The starting design is a 63-residue minibinder that lays two helices across the strands of its target, ribosome hibernation promoting factor from Opitutaceae. A structure prediction model supplies every structure and binding outcome discussed here, so none is a measurement.

Target sequence: MTQSKNPTDPATKLIIRGVHVELTDALRQAVEHKAERLLRHNDYIVRIRIDLEVDKTKDINHKFIAKGHIEIGGPDLIASVSSEDCYKSIDLLVDKLDRLLERRHGLRKDKRNHPHATDLDTALPKT

Starting binder: NKKKKKKIKIMIRFIDYMISYVYEQLTSMDDDDDDDDAYLKKMILIQLLKYLRYQSDYLEALD

Predicted complex (target, then binder):
Amino acid sequence: MTQSKNPTDPATKLIIRGVHVELTDALRQAVEHKAERLLRHNDYIVRIRIDLEVDKTKDINHKFIAKGHIEIGGPDLIASVSSEDCYKSIDLLVDKLDRLLERRHGLRKDKRNHPHATDLDTALPKT
Amino acid sequence: NKKKKKKIKIMIRFIDYMISYVYEQLTSMDDDDDDDDAYLKKMILIQLLKYLRYQSDYLEALD
């Protein structure tokens, strides 16, 4: 039932910081919810660090910055995005990190041979 | 000690500034880094980022 002590626990792998942004419970939960997908699909992730920032020197379309740093086997993954809304920046960041993770693995596991994947997705990787 | 805590807060501000700078350097480098010099620079910047984050975490715990 418990066991948040495990290093593989998602709560221990995700570190969130606010820079000039108040890190409310709602904002923290939004990041945790969206980042959970990354952790669920990639057990080899050691740590995800996400920085949320406001840069008042930029125009409104680039004011809210989300920065990501994934520690994983092999070289670390780094991404930064910006937009007019903090929650939008979180979405864009998670999407970009997801793409970087796919690229890291997709060079060897790019199998688009599942045009009709009606089976349980817990099946073995066969071809 | 008020002097010690003030020094810690100043150090945290500088480290956070340096972290932001390193992020901007890393993200401004193109993803097409076939160049050995670009790859080495990227690896060095990533190690610097990890060091800066470790120092920031340590100082935050002292504050």

On the binder's first helix, D16 forms a salt bridge with target R17, and Y23 rests on target K67, G68 and I78. Binder L26 also lies against I78, while T27 covers target A79 and S80. In the connecting loop, binder D31 pairs with target R103.

On the second helix, binder I46 and K50 meet target D76, the lysine through a salt bridge, and binder L49 leans on target H69. Binder R53 pairs with target D51 and lies near target R17 and R49, touching the latter. Binder D57 forms a salt bridge with that same R49. Each step makes one or more swaps in the incumbent, the best binder so far, and is judged against it.

Step 1 combines S20D, L26N and Y39M, and computed binding goes down. Binder S20 only grazes target E53 and K67, and Y39 only grazes target P75, whereas L26 sits against target I78. The variant has no reliable pose, so its new contacts are unknown. A polar asparagine may be a poor partner for isoleucine, but the loss cannot be pinned on one swap.

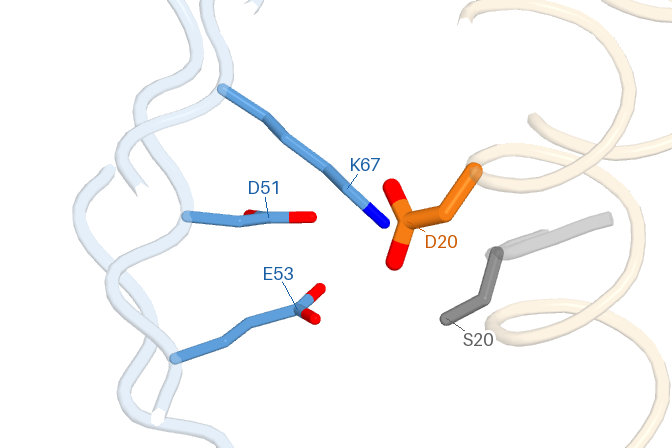
S20D near target D51, E53 and K67, with the old side chain in gray, the new one in orange and target residues in blue. Only one of the repeated predictions is pictured each time, with dashes for its possible hydrogen bonds; the text counts only contacts that most of the models share.

Step 2 makes I19V, L49Q and K50L, and the predicted effect is negative. In the incumbent, binder I19 lightly brushes target R17 and D51, L49 lies on target H69, and K50 pairs with target D76. The model cannot place the variant with confidence. Leucine cannot form the lysine's salt bridge and glutamine is more polar than the leucine it replaces, so either could contribute.

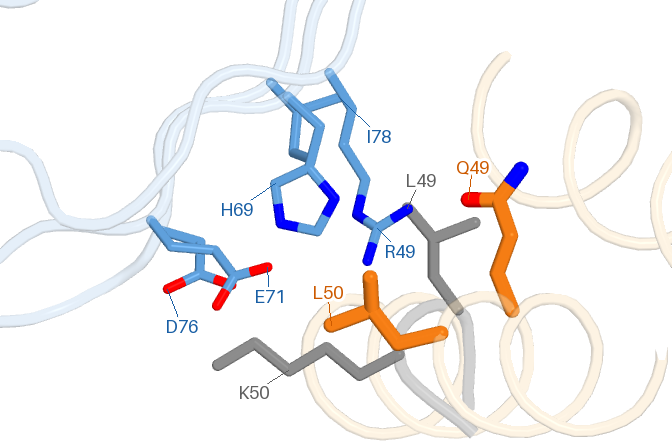
K50L and L49Q with target R49, H69, E71, D76 and I78.

In step 3, Y23L leaves computed binding about where it was. The tyrosine spans target K67, G68 and I78, while the smaller leucine reaches only K67. The ring's extra reach therefore seems to add little in this design. The incumbent keeps its tyrosine.

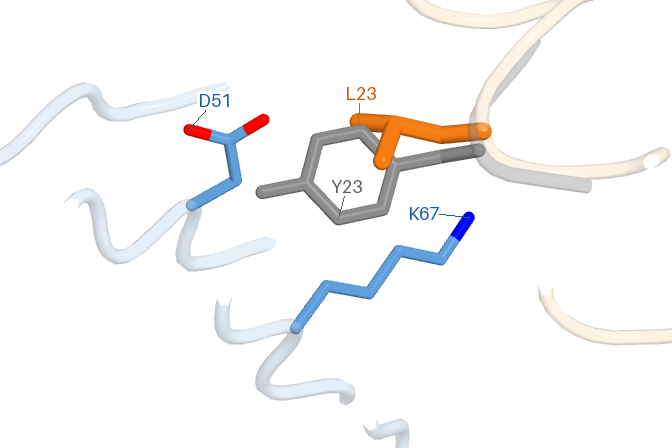
Y23L beside target D51 and K67.

Step 4 brings together Y39W, K50R and R53I, with no appreciable predicted effect. Binder W39 settles onto target P75, and R50 keeps the salt bridge to target D76 while also touching E71. Binder I53 still lies against target R49; it puts no positive charge near the target's arginines, but it cannot pair with target D51 either. Binder Y23 also loses contact with target G68. Gains and losses may cancel, and none of these swaps is kept.

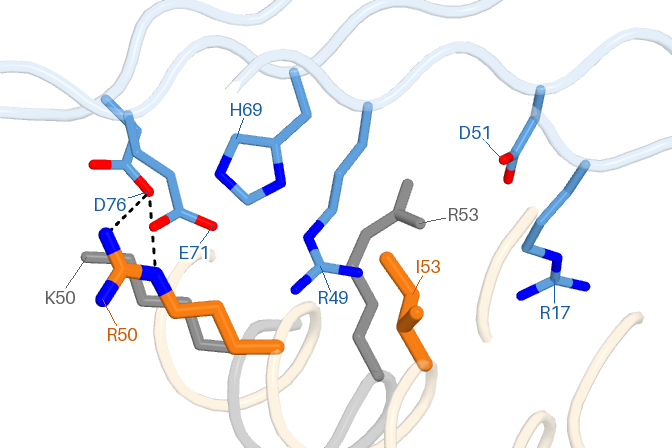
R53I and K50R among target R17, R49, D51, H69, E71 and D76.

Step 5 pairs L26Q with Y39W and is predicted to diminish binding. No dependable pose emerges to show what replaces the leucine's contact with target I78 or the tyrosine's slight contact with P75. Since W39 was tolerated in step 4, suspicion falls on the polar glutamine facing a hydrophobic side chain, although the accompanying swaps differ.

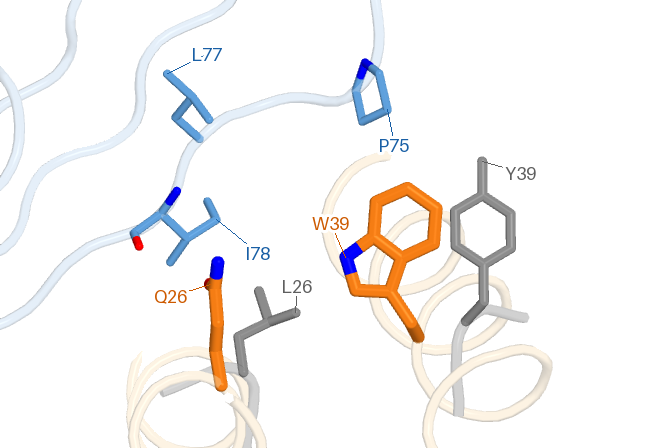
L26Q and Y39W near target P75, L77 and I78.

Step 6 is the single swap R53E, which is predicted to boost binding greatly. The old arginine pairs with target D51, but holds its positive charge close to target R17 and R49. The glutamate stays against R49, now forms a salt bridge with it, and adds a hydrogen bond to target H69. Turning repulsion into attraction apparently far outweighs the lost D51 pairing. The isoleucine in step 4 also removed the repulsion without an overall gain, which suggests that the new polar contacts matter. This variant becomes the incumbent.

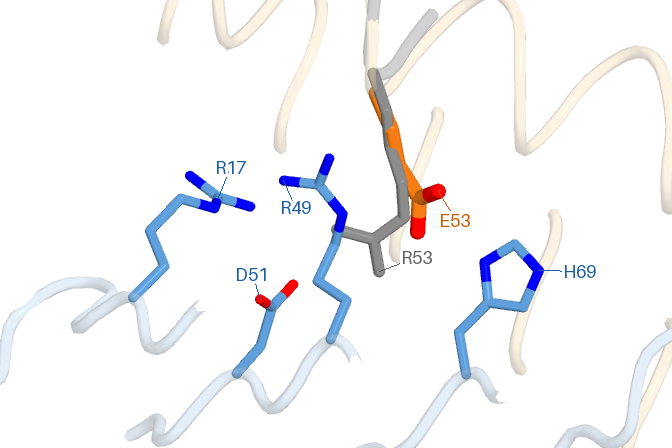
R53E with target R17, R49, D51 and H69.

With L49F and D57R in step 7, computed binding goes down sharply. Binder L49 had been resting on target H69, and D57 pairing with target R49; the variant's placement is too uncertain to read. An arginine at 57 would trade that attraction for repulsion, and the larger phenylalanine may fit poorly as well.

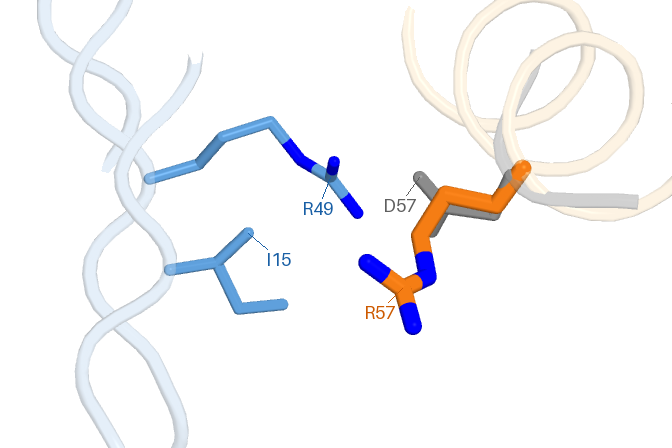
D57R near target I15 and R49.

Step 8 introduces Y23W, L26M and E53Y, and the predicted effect is strongly negative. The swaps alter both binder side chains lying on target I78 and remove the glutamate that engages target R49 and H69. There is no trustworthy new pose. Given step 6, losing that negative charge is a likely cause, though the other swaps may share the blame.

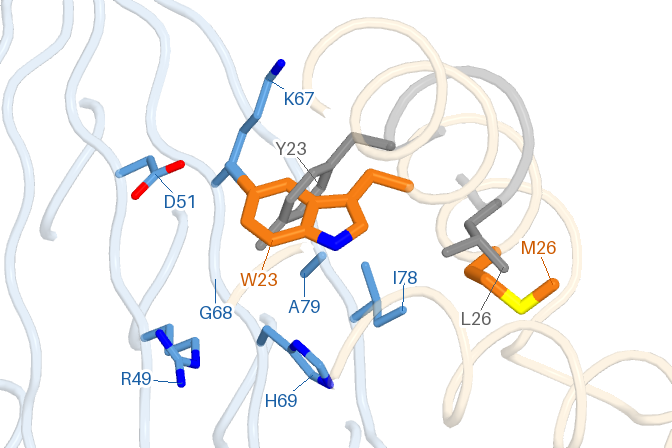
Y23W and L26M with target R49, D51, K67, G68, H69, I78 and A79.

Step 9, K50Y alone, is predicted to diminish binding substantially. In the incumbent, the lysine lies along target H69 and E71 and forms salt bridges with both E71 and D76. Tyrosine still touches H69 and makes a hydrogen bond to D76, but it has no charge to offer either acid. Binder M43 also loses its contact with target P75. This acidic patch appears to need a positive partner.

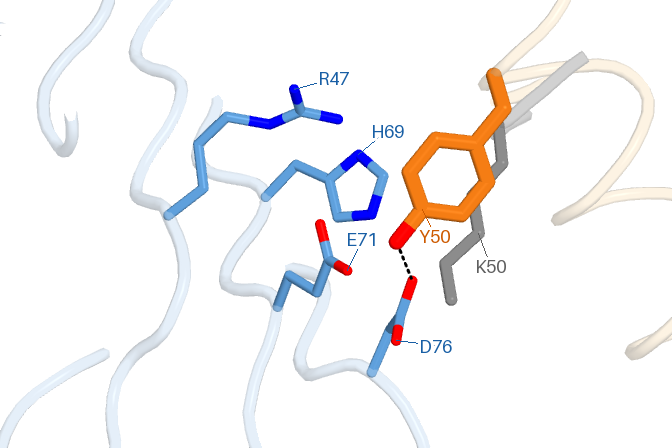
K50Y with target R47, H69, E71 and D76.

For step 10, D16N with K50R, computed binding goes up. Binder N16 replaces the salt bridge to target R17 with a hydrogen bond and gains contact with target V19. Binder R50 keeps the salt bridge to target D76 and still touches E71, but gives up the lysine's ionic pairing with E71 and its contact with H69. Binder E53 now lies near the like-charged target E71. These mixed changes do not clearly explain the gain, and neither swap is tested alone. Both pass into the new incumbent.

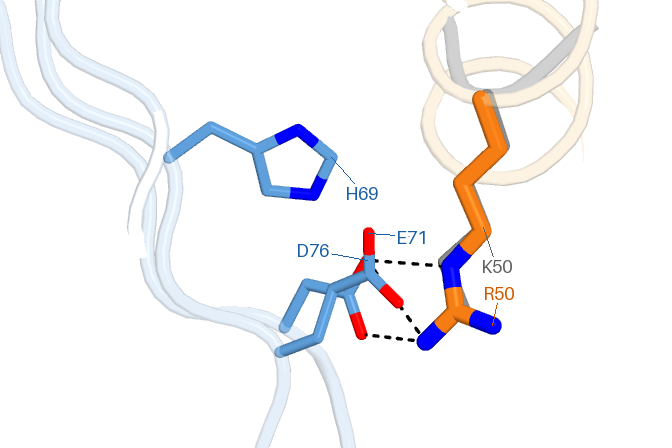
K50R beside target H69, E71 and D76.

Step 11 tries L26M and R50Q, and the predicted effect is negative. Methionine preserves the contact with target I78, and binder Y23 gains one with target A79. Glutamine, however, offers target D76 only a hydrogen bond in place of a salt bridge and no longer touches E71. As in step 9, a neutral donor seems a poor substitute for a positive charge, although the methionine may also play a part.

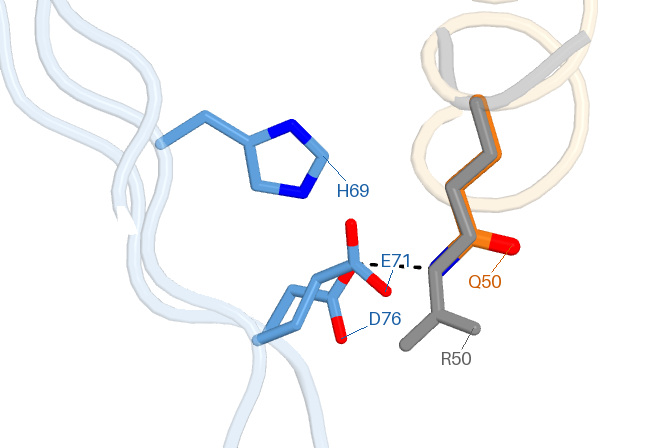
R50Q beside target H69, E71 and D76.

In step 12, R50Y and D57N send computed binding far down, leaving no well-defined pose. Each swap neutralizes a charge that forms a salt bridge in the incumbent, binder R50 with target D76 and binder D57 with target R49. Tyrosine at 50 was already costly by itself, so this result says little about the asparagine.

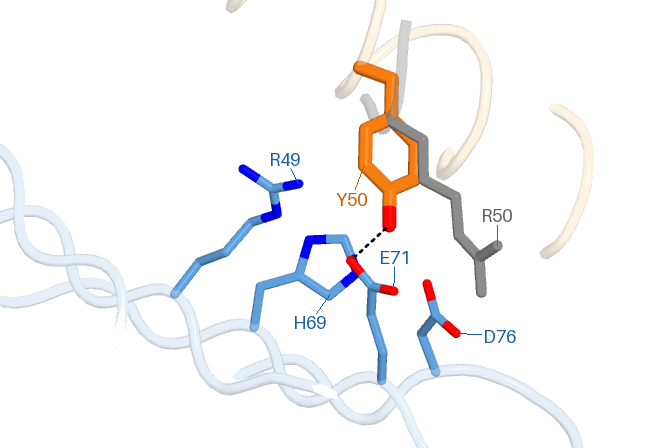
R50Y with target R49, H69, E71 and D76.

Step 13 makes only L26P, and the predicted effect is large and negative. The leucine's contact with target I78 gives way to a complex the model cannot settle. Proline has a shorter reach and lacks the backbone NH that a helix uses for hydrogen bonding. It may therefore disturb the first helix as well as the packing.

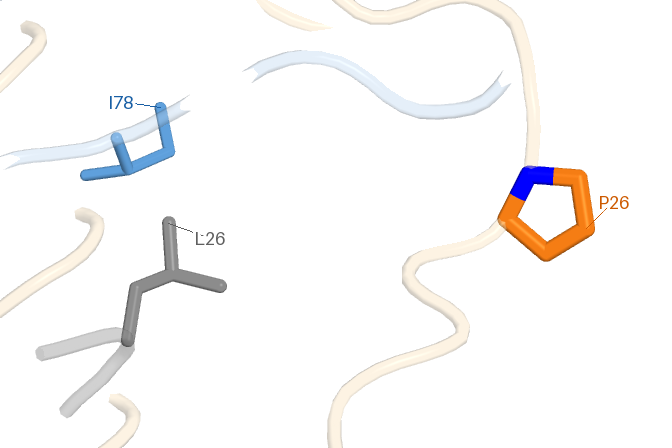
L26P next to target I78.

Step 14 combines N16G, I19D and D57M, which together are predicted to diminish binding severely. The new arrangement is unresolved, but the old one suggests several reasons. Glycine has no side chain to meet target R17 and V19, and it tends to destabilize helices. Aspartate at 19 would put a negative charge where isoleucine skims target R17 and the acidic D51. Methionine at 57 cannot form the salt bridge with target R49.

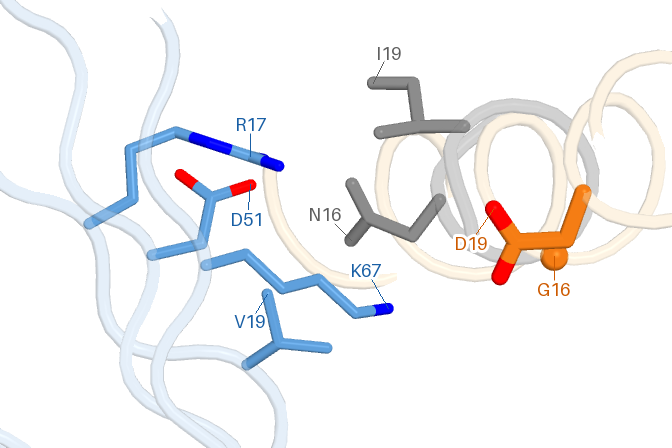
N16G and I19D near target R17, V19, D51 and K67.

Step 15, K41E, is predicted to be essentially neutral. Neither side chain at this second-helix position makes a lasting contact with the target. Reversing a charge, so influential at binder position 53, seems to matter little without a partner nearby. The incumbent is unchanged.

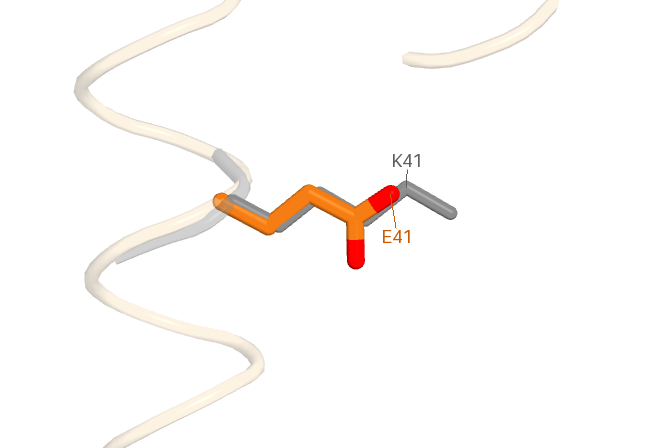
K41E, with no target residue close enough to be drawn.

Step 16 applies D57N and E60R, and computed binding goes down. In the incumbent, binder D57 pairs with target R49 and binder E60 with target R17. The asparagine only brushes these arginines. Binder R60 lies against R17 and makes a hydrogen bond to the backbone of target G18, but it brings like charges together. That new bond, and the easing of the close approach between binder E53 and target E71, apparently do not repay the lost salt bridges.

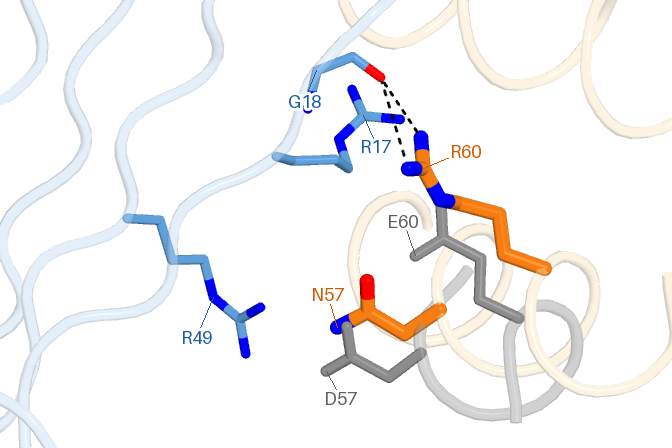
E60R and D57N with target R17, G18 and R49.

Step 17 makes R13E, D31P and S56A, and the predicted effect is positive. Binder R13 has no stable target contact, whereas E13 lies against target H20 and forms a hydrogen bond with it. Binder D31, by now only fleetingly near target R103, becomes a proline with no regular contact; proline is usually easier to accommodate in a loop than in a helix. Binder A56 gives up serine's hydrogen bond to target R17 and hardly touches it. The H20 contact is a plausible source of the gain, but it is not isolated. The incumbent takes all three swaps.

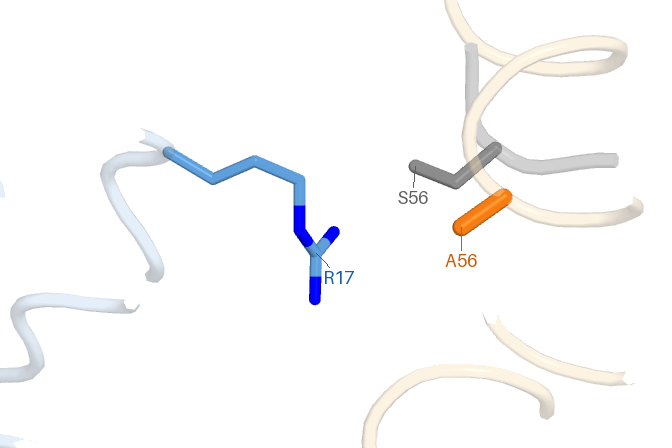
S56A next to target R17.

After K5R and K42M in step 18, computed binding holds roughly steady. Binder position 5 does not engage the target with either side chain. Binder K42 only skirts target P75 and D76, while methionine settles against P75. As in step 4, extra packing on this proline comes with no clear benefit, and the swaps are not retained.

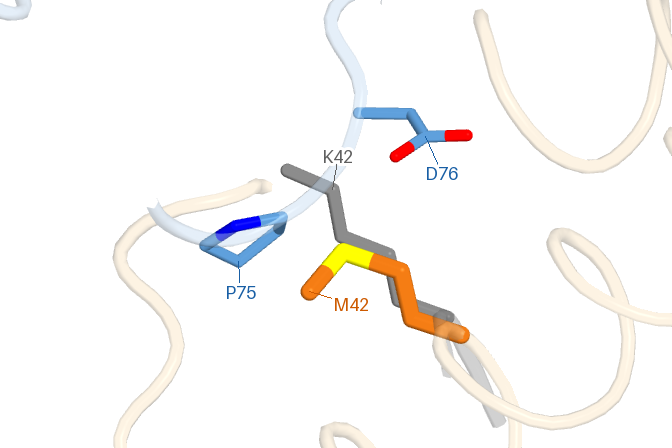
K42M near target P75 and D76.

Step 19 joins D32L, L49F and E53M and is predicted to diminish binding markedly. In the incumbent, binder D32 pairs with target R103, L49 rests on target H69, and E53 engages target R49 and H69. The variant yields no credible pose. Hydrophobic side chains cannot replace the ionic contacts of either acid, and F49 again appears in a weaker design, though never on its own.

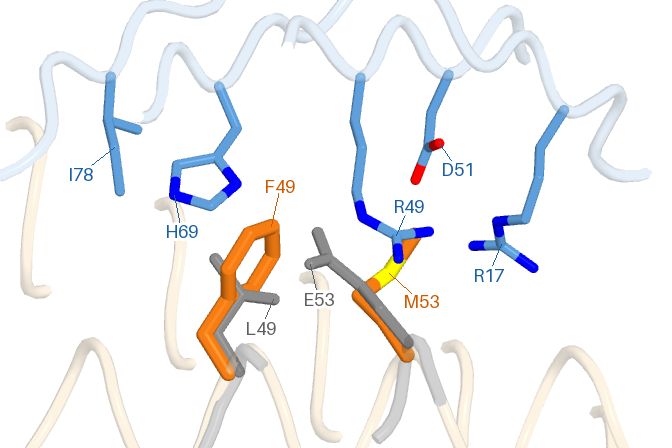
E53M and L49F with target R17, R49, D51, H69 and I78.

The best design overall is the incumbent from step 17, carrying R13E, D16N, D31P, K50R, R53E and S56A. Its modelled interface is confident, and its predicted binding is far better than that of the start.

Final binder: NKKKKKKIKIMIEFINYMISYVYEQLTSMDPDDDDDDAYLKKMILIQLLRYLEYQADYLEALD

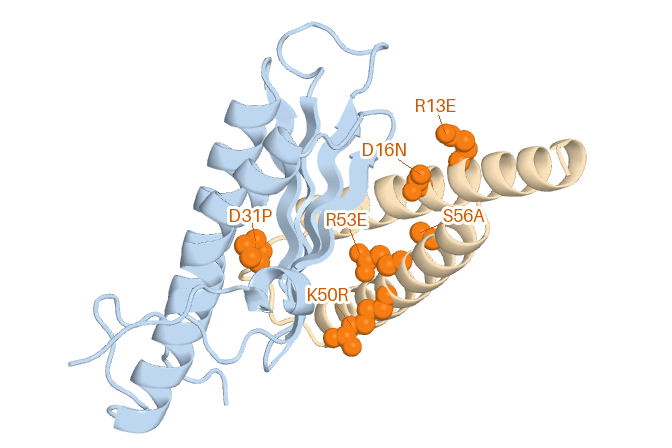
The final complex, with the target in pale blue, the binder in pale orange and the side chains that differ from the start as orange spheres.

Above all, the predictions favor matching charges along the binder's second helix. Binder E53, D57 and E60 face target R49 and R17, and the glutamate at 53, which also forms a hydrogen bond with target H69, has the clearest individual support. Binder position 50 calls for the opposite charge, lysine or arginine, to meet target D76 and E71.

Hydrophobic packing accompanies these pairs. The predictions favor keeping binder L26 on target I78 and binder L49 on target H69, though most replacements were tested only in combination. Binder Y23 and T27 cover the strands around target I78 and A79, with leucine tolerated at 23, and binder M43 and I46 rest on target P75. Polar contacts complete the modelled interface: binder E13 with target H20, binder N16 with target R17, binder S20 with target K67, and binder D32 with target R103.

The predictions weigh against positive charges facing the target's arginines, neutral side chains at binder position 50, and proline or polar amides at binder position 26. They show little reward for extra packing on target P75, or for swaps that make no contact with the target.